Client: The target is a PIN domain-containing protein from Cyanophyceae: MNQVIILDTGPLGLVTNPKLSPESIECARWLQNHINSGSRVIIPEIADYEVRRELLRANKIKGIARLDDLAKFLEYLPITTTAMQKAA

The starting nanobody, numbered sequentially along its chain, is: QVQLQESGGGLVQAGGSLRLSCAASGSIDDDDPMGWYRQAPGKEREFVAAILFYGLMKYRDSVKGRFTISRDNAKNTVYLQMNSLKPEDTAVYYCAADESSDGYEFDYWGQGTQVTVSS

This is the structural model for those sequences.
Amino acid sequence: MNQVIILDTGPLGLVTNPKLSPESIECARWLQNHINSGSRVIIPEIADYEVRRELLRANKIKGIARLDDLAKFLEYLPITTTAMQKAA
Amino acid sequence: QVQLQESGGGLVQAGGSLRLSCAASGSIDDDDPMGWYRQAPGKEREFVAAILFYGLMKYRDSVKGRFTISRDNAKNTVYLQMNSLKPEDTAVYYCAADESSDGYEFDYWGQGTQVTVSS
Repeated sequence: MNQVIILDTGPLGLVTNPKLSPESIECARWLQNHINSGSRVIIPEIADYEVRRELLRANKIKGIARLDDLAKFLEYLPITTTAMQKAA
Repeated sequence: QVQLQESGGGLVQAGGSLRLSCAASGSIDDDDPMGWYRQAPGKEREFVAAILFYGLMKYRDSVKGRFTISRDNAKNTVYLQMNSLKPEDTAVYYCAADESSDGYEFDYWGQGTQVTVSS
């Protein structure tokens, strides 16, 4: 059946990075394959926060736009749930 | 500051095909999301398809495999190829675009084009 895929800071950072790289392109293809197969692709709020912080630090306006777009179209896991999981 | 103009709607028999086009004027680039929504009378507007940066695409489950979204960046135009149409696909189809990524849904909407699928 369909997988649950967590977009941790690594993959999330790669796919939102506005600088074109082979790694970012491959990550986007991987993400598309999971979306196409009907997998649940989930963005943890903590990963969003960490990637957003780095994009803001580096003044990557387009990267922020991409992160917002992904959060709009993919499933989002609130920080409260993540915090409870980490405390376990 | 972005205007969206849909075209390609019409009346078609079940099993038929239509291709919707949406031409964007103004400052939309290939990184900005564009997509299609539809609304049947008495129903809520519902998501159909969107195309994002890197060409990432998402479809409503009920149209997956029948509809294909695509973008021609040189023409600032997004298309919706609709195959194997069903009476349930009858609706006004709206093009949408997002110029800003401040967390709101789509910023710009077209006037809509009617698609009617007869049984």

Consultant: Every structure and binding outcome discussed here comes from computational prediction rather than measurement.

Client: What does p.Phe53Trp do to the binder?

Consultant: Predicted binding is essentially unchanged, so the starting design remains the reference. In CDR2, Phe53 rests against target Val15, Arg66 and Leu70. Tryptophan keeps the latter two contacts, reaches target Asp69 and hydrogen-bonds to the Val15 backbone, but binder Tyr54 loses its contact with Val15. These changes may cancel out.

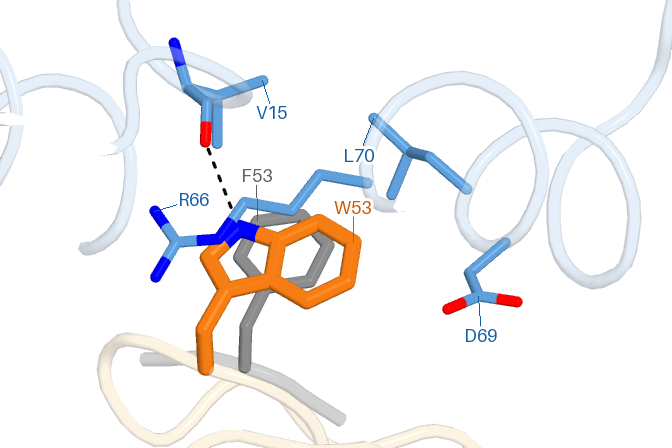
The p.Phe53Trp substitution, old side chain in gray and new in orange, with target Val15, Arg66, Asp69 and Leu70 in blue. The close-ups each come from a single predicted structure, whose polar contacts are dashed; some don't hold up in repeat predictions, and the text doesn't count them.

Client: How about p.Asp32Tyr/p.Gly55Asn?

Consultant: The calculation has no real preference, and the reference stands. Binder position 32, in CDR1, makes no lasting target contact with either side chain, while position 55, in CDR2, only grazes target Gln32 before and after.

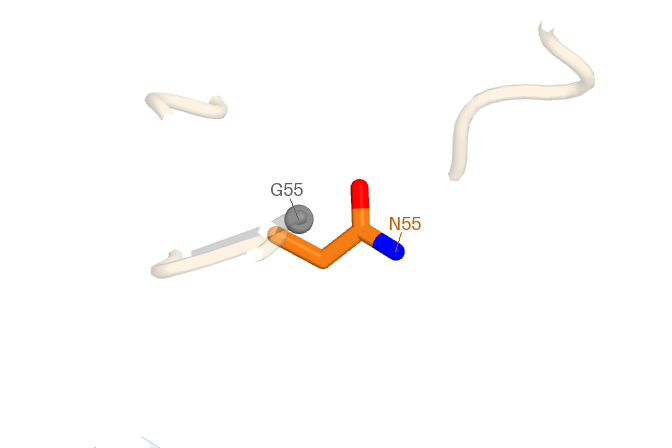
The p.Gly55Asn substitution, with no target residue near enough to draw.

Client: And p.Met57Thr/p.Asp102Arg?

Consultant: This candidate is predicted to boost binding and becomes the reference. Thr57 in CDR2 keeps methionine's backbone hydrogen bond to target Gln32 and adds another to the same residue. In CDR3, Asp102 merely brushes target Asp68, whereas arginine lies against it and forms a salt bridge, despite approaching the like-charged target Arg52. Either substitution, or both, could supply the gain.

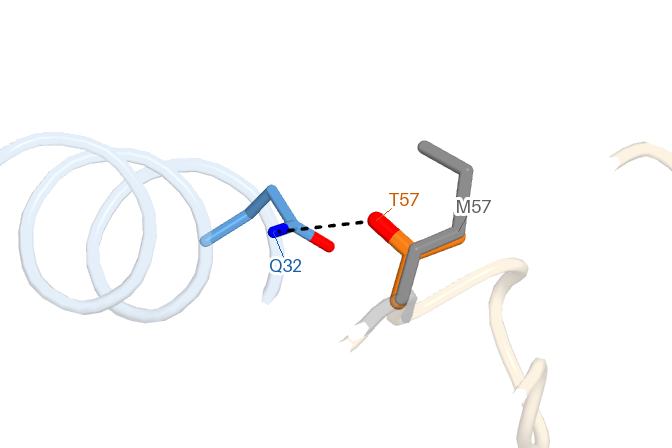
The p.Met57Thr substitution beside target Gln32.

Client: What happens with p.Tyr54Leu?

Consultant: It is favored by the calculation and carried forward. This CDR2 tyrosine touches target Val15, Leu20, Ser24 and Ala28, while leucine retains only Ala28. A smaller, nonpolar side chain may fit more comfortably, but the contacts alone do not explain the improvement.

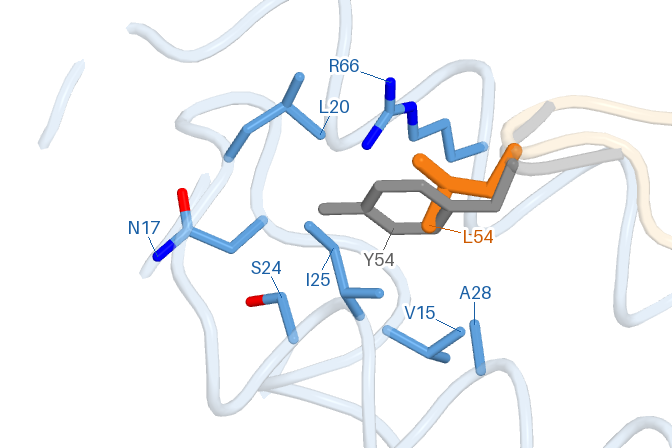
The p.Tyr54Leu substitution among target Val15, Asn17, Leu20, Ser24, Ile25, Ala28 and Arg66.

Client: How does p.Asp31Thr fare?

Consultant: It is predicted to diminish binding, so Asp31 stays. That CDR1 aspartate lies against target Lys62 and Arg66 and forms salt bridges with both. Neutral threonine only skims them and target Asp69, suggesting that this basic patch needs a negative partner.

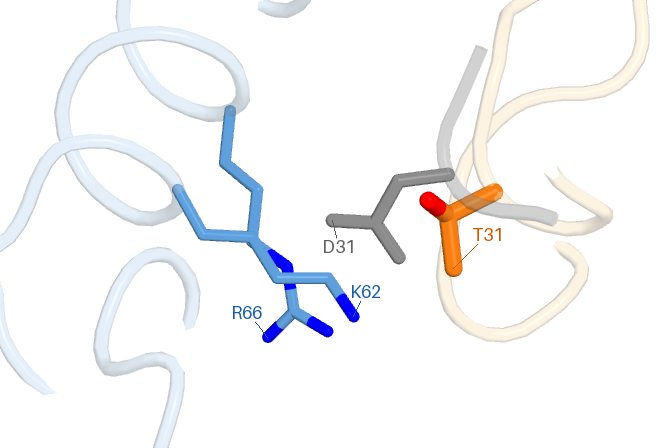
The p.Asp31Thr substitution with target Lys62 and Arg66.

Client: What about p.Pro33Ser/p.Leu56Val?

Consultant: The calculation disfavors the pair, and neither is kept. Pro33 in CDR1 rests on target Asp69, and Leu56 in CDR2 on target Leu31 and Gln32. Serine makes only glancing contact with target Asp69 and Phe73, as does the shorter valine with Ala28, Gln32 and Ile35. Looser packing at either site is a plausible cause.

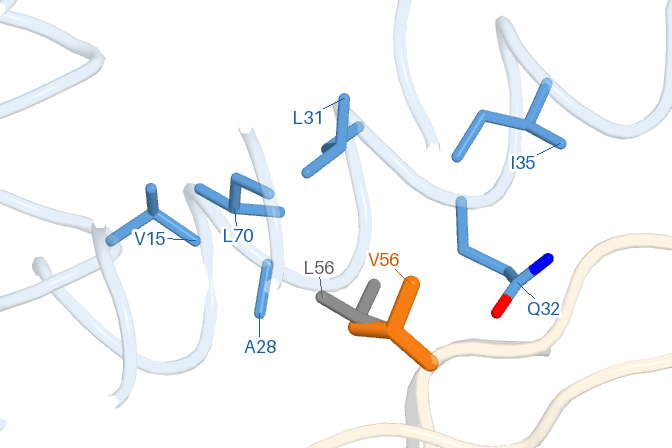
The p.Leu56Val substitution among target Val15, Ala28, Leu31, Gln32, Ile35 and Leu70.

Client: What comes of p.Leu52Ile?

Consultant: A predicted boost in binding makes this the new reference. Both isomers contact target Phe73 from CDR2, but their surroundings change. Binder Leu56 gains contact with that ring as binder Ala50 and Phe106 lose it, and binder Ser100 gains a hydrogen bond to target Asp69. Branching closer to the backbone may help the loops settle differently.

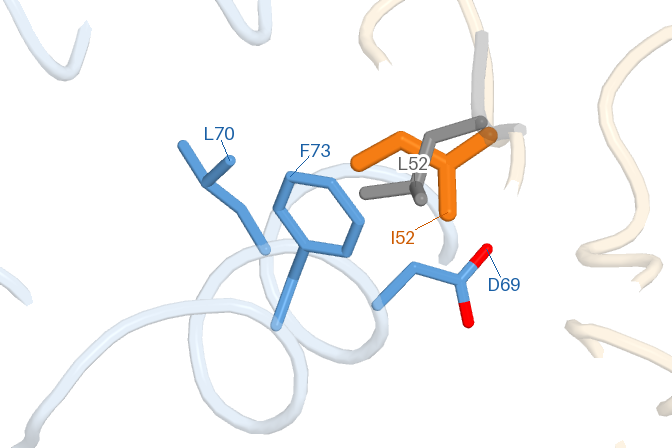
The p.Leu52Ile substitution with target Asp69, Leu70 and Phe73.

Client: And p.Asp31Glu?

Consultant: Predicted binding stays about level, and the reference keeps aspartate. Glutamate preserves the salt bridge to target Arg66 and the packing against Lys62, though it no longer packs against Arg66. Considered alongside threonine, this suggests that charge matters more here than exact length.

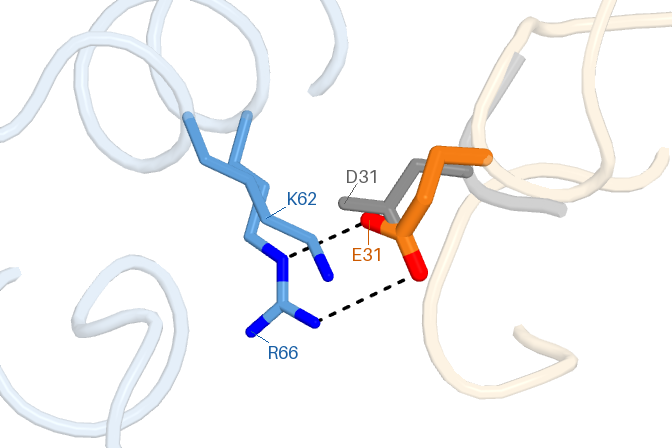
The p.Asp31Glu substitution with target Lys62 and Arg66.

Client: How does p.Asp98Gly compare?

Consultant: It is neither favored nor disfavored, so the reference holds. Asp98 in CDR3 forms a salt bridge with target Lys72 but sits near the negative target Asp69. Glycine removes both attraction and repulsion, which may balance. Binder Tyr104 also moves its backbone hydrogen bond from Lys72 to Asp69 and packs against both, while binder Pro33 and Ser100 lose their contacts with Asp69.

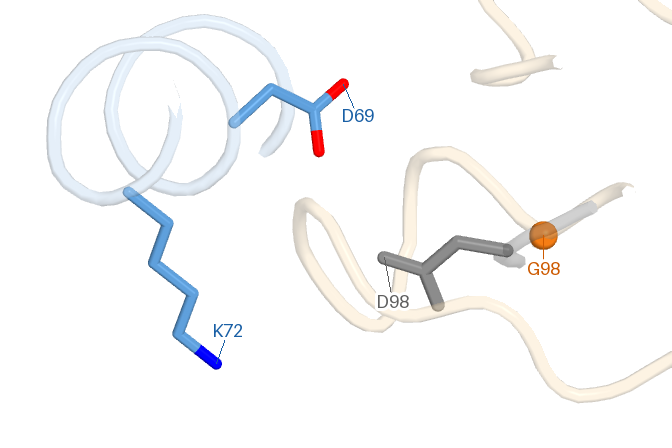
The p.Asp98Gly substitution with target Asp69 and Lys72.

Client: What about p.Ile52Leu/p.Leu54Ile?

Consultant: This candidate is predicted to diminish binding and is set aside. Leu52 still meets target Phe73, but binder Leu56 no longer does. Leu54 touches target Val15 and Ala28 in the current reference, whereas isoleucine reaches only Ala28. Undoing the earlier gain at position 52 probably contributes, but the effect of Ile54 cannot be separated out.

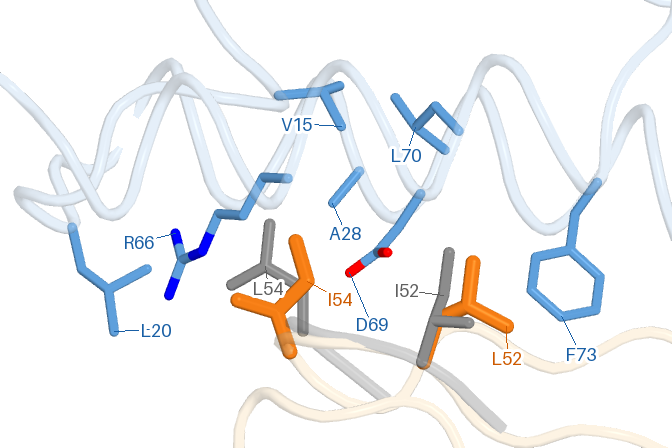
The p.Ile52Leu/p.Leu54Ile substitutions among target Val15, Leu20, Ala28, Arg66, Asp69, Leu70 and Phe73.

Client: And p.Leu56Arg/p.Ser100Arg?

Consultant: It is strongly disfavored by the calculation, leaving the reference in place. The binder adopts a different pose. Arg56 keeps contact with target Phe73 and forms a salt bridge with Asp69, but gives up leucine's packing against target Leu31 and Gln32. In CDR3, Arg100 loses serine's hydrogen bond to target Asp69 and only brushes Ile61 and Ala65. Long, charged side chains may be hard to accommodate at one or both sites.

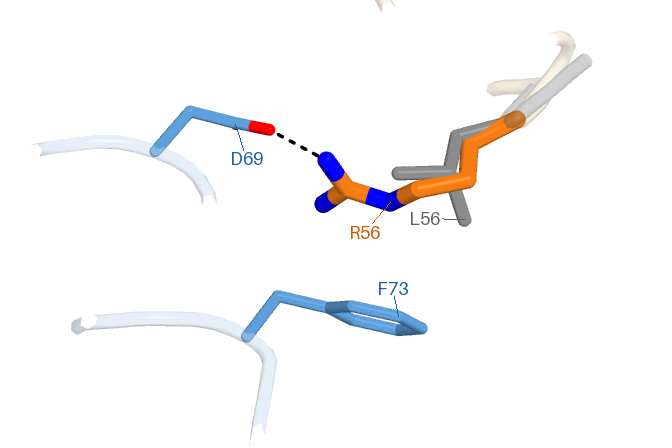
The p.Leu56Arg substitution with target Asp69 and Phe73, the old binder overlaid on the new pose.

Client: What does p.Phe53Gln/p.Ser100Trp do?

Consultant: Binding is predicted to diminish sharply, so both are dropped. Gln53 touches target Arg66 and hydrogen-bonds to its backbone, but lacks phenylalanine's contacts with target Asp69 and Leu70. Trp100 lies against target Ile61 and Ala65 without serine's bond to Asp69. Binder Asp29 gains a salt bridge to target Lys62 as binder Asp31 stops packing there. Losing the ring at position 53 may be costly, though tryptophan could share the blame.

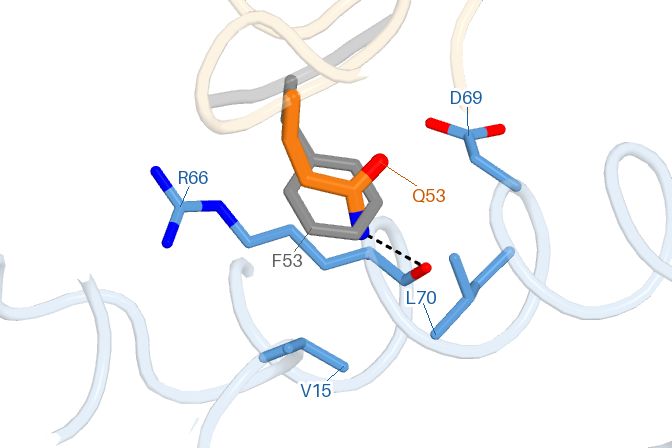
The p.Phe53Gln substitution with target Val15, Arg66, Asp69 and Leu70.

Client: How about p.Ser100Asp/p.Tyr104Asp?

Consultant: The calculation favors this CDR3 pair, which joins the reference. Serine's contacts with target Ala65 and Asp69 disappear, as does tyrosine's backbone hydrogen bond to target Lys72. Both aspartates only graze Lys72, but binder Ser101 now packs against target Ala65 and Asp68 and hydrogen-bonds to the Ala65 backbone. That adjustment, or extra negative charge near the lysine, may explain the gain.

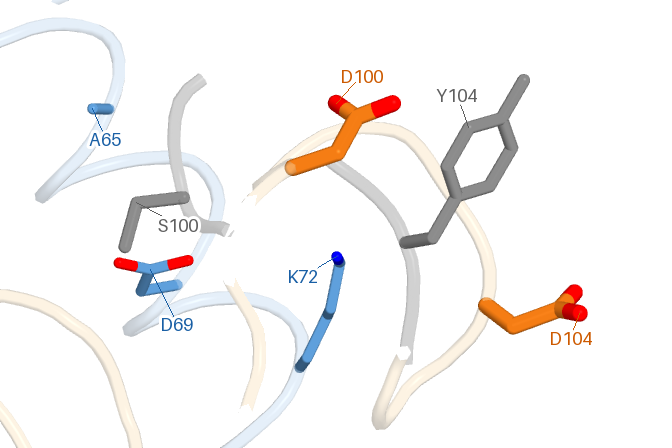
The p.Ser100Asp/p.Tyr104Asp substitutions with target Ala65, Asp69 and Lys72.

Client: What happens with p.Asp98Gly/p.Arg102Tyr?

Consultant: Together they are predicted to diminish binding, and the reference is retained. Glycine again removes the salt bridge to target Lys72. Arg102 by now only skims target Asp68 and Lys72, and tyrosine skims just Lys72. Binder Phe53 also loses contact with target Val15, and binder Ser101 with target Ala65. Since glycine alone is neutral in an earlier reference, the cost may reflect the tyrosine or the altered loop.

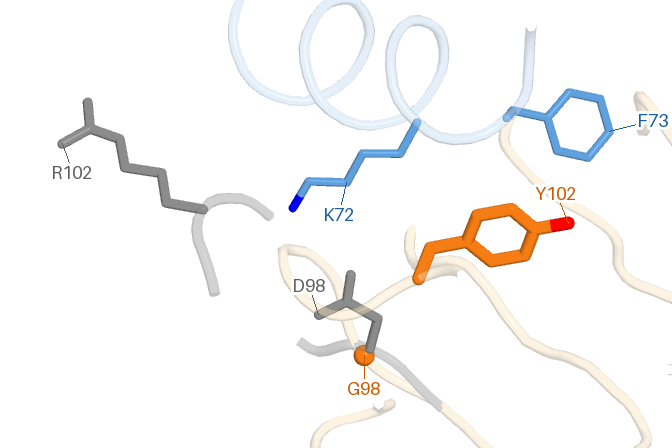
The p.Asp98Gly/p.Arg102Tyr substitutions with target Lys72 and Phe73, the old binder overlaid on the new pose.

Client: And p.Asp31Tyr/p.Asp100Asn?

Consultant: The calculation heavily disfavors this candidate, so it goes no further. Tyr31 trades salt bridges with target Lys62 and Arg66 for faint contacts with Lys62 and Asp69. Asn100 loses aspartate's light touch on target Lys72. Hydrogen bonds also vanish between binder Thr57 and target Gln32, and between binder Ser101 and target Ala65. This fits a need for an acid at binder position 31, although both substitutions remove negative charge.

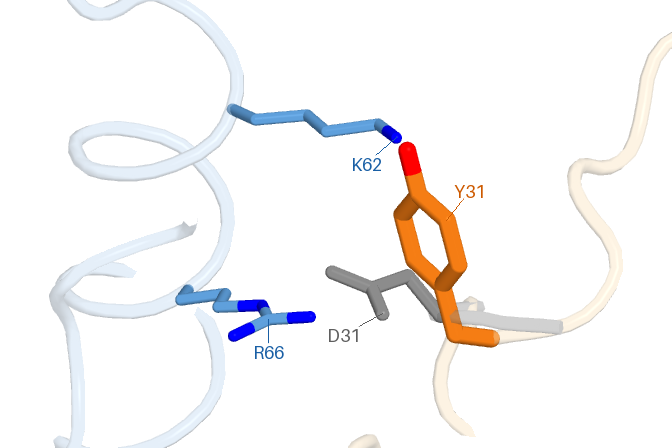
The p.Asp31Tyr substitution with target Lys62 and Arg66.

Client: How does p.Asp98Leu fare?

Consultant: Leucine is predicted to diminish binding, so Asp98 remains. The new side chain scarcely reaches target Asp69 and Lys72, and binder Ser101 loses its hydrogen bond to the target Ala65 backbone. Relieving repulsion from Asp69 apparently does not repay the loss of that bond and the Lys72 salt bridge.

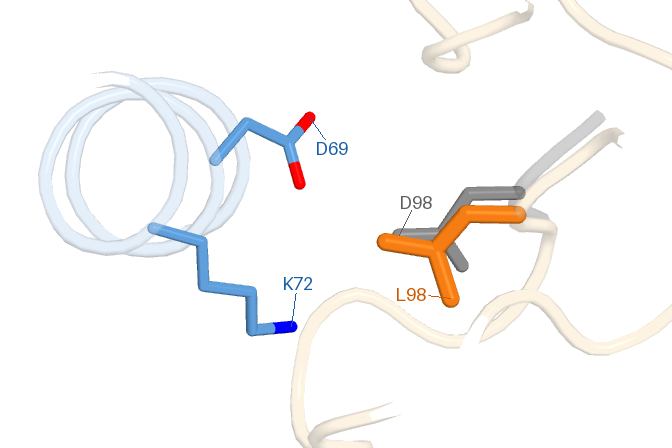
The p.Asp98Leu substitution with target Asp69 and Lys72.

Client: What about p.Asp32Asn/p.Glu99Leu?

Consultant: This candidate is favored by the calculation and becomes the reference. It removes negative charges from CDR1 and CDR3, but neither position has a lasting target contact before or after, so the contacts leave the gain unexplained.

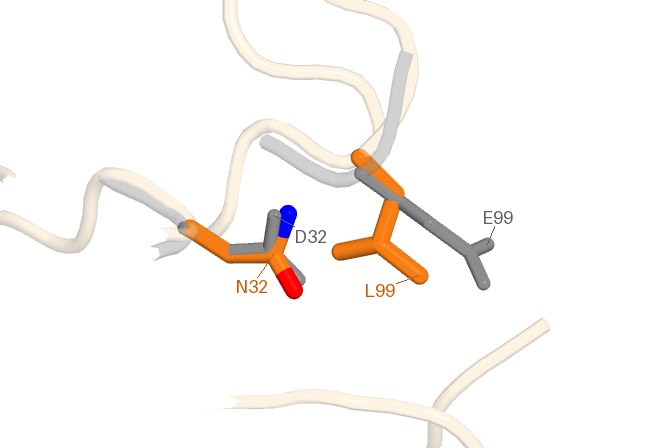
The p.Asp32Asn/p.Glu99Leu substitutions, with no target residue near enough to draw.

Client: Which design is best overall?

Consultant: That latest reference, which the calculation strongly favors over the start and models with a confident interface. It carries p.Asp32Asn/p.Leu52Ile/p.Tyr54Leu/p.Met57Thr/p.Glu99Leu/p.Ser100Asp/p.Asp102Arg/p.Tyr104Asp, giving: QVQLQESGGGLVQAGGSLRLSCAASGSIDDDNPMGWYRQAPGKEREFVAAIIFLGLTKYRDSVKGRFTISRDNAKNTVYLQMNSLKPEDTAVYYCAADLDSRGDEFDYWGQGTQVTVSS

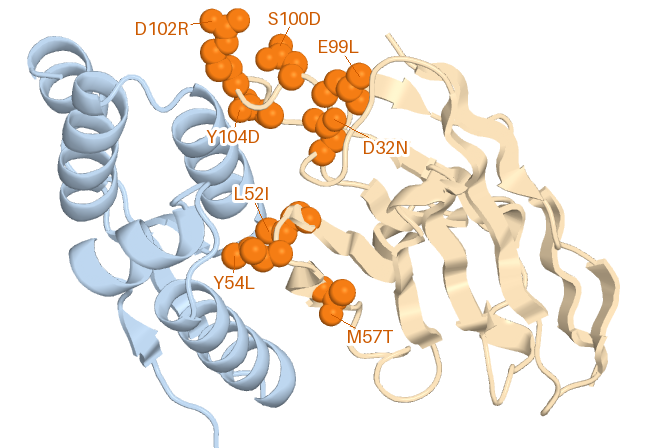
The whole final complex, target in pale blue and binder in pale orange, with side chains that differ from the start as orange spheres.

Client: So what does this target want from a binder?

Consultant: The predictions favor a hydrophobic CDR2 face: Ile52 against target Phe73, Phe53 against target Val15, Arg66 and Leu70, Leu54 against target Val15 and Ala28, and Leu56 against target Leu31, Gln32 and Phe73. Alongside it, binder Thr57 hydrogen-bonds through its backbone to target Gln32, and binder Lys58 bonds to the target Phe73 backbone.

They also favor an acid at binder position 31 facing target Lys62 and Arg66, with binder Pro33 resting on target Asp69. In the final CDR3, Asp98 pairs with target Lys72, the backbones of Ser101 and Gly103 hydrogen-bond to that lysine, and Ser101 also meets target Ala65, Asp68 and Asp69.

On the binder, the predictions argue against neutralizing position 31 or putting leucine at 98. A polar replacement for Phe53, a shorter or charged residue at 56, and bulk at 100 also look best avoided, though that evidence comes only from paired substitutions.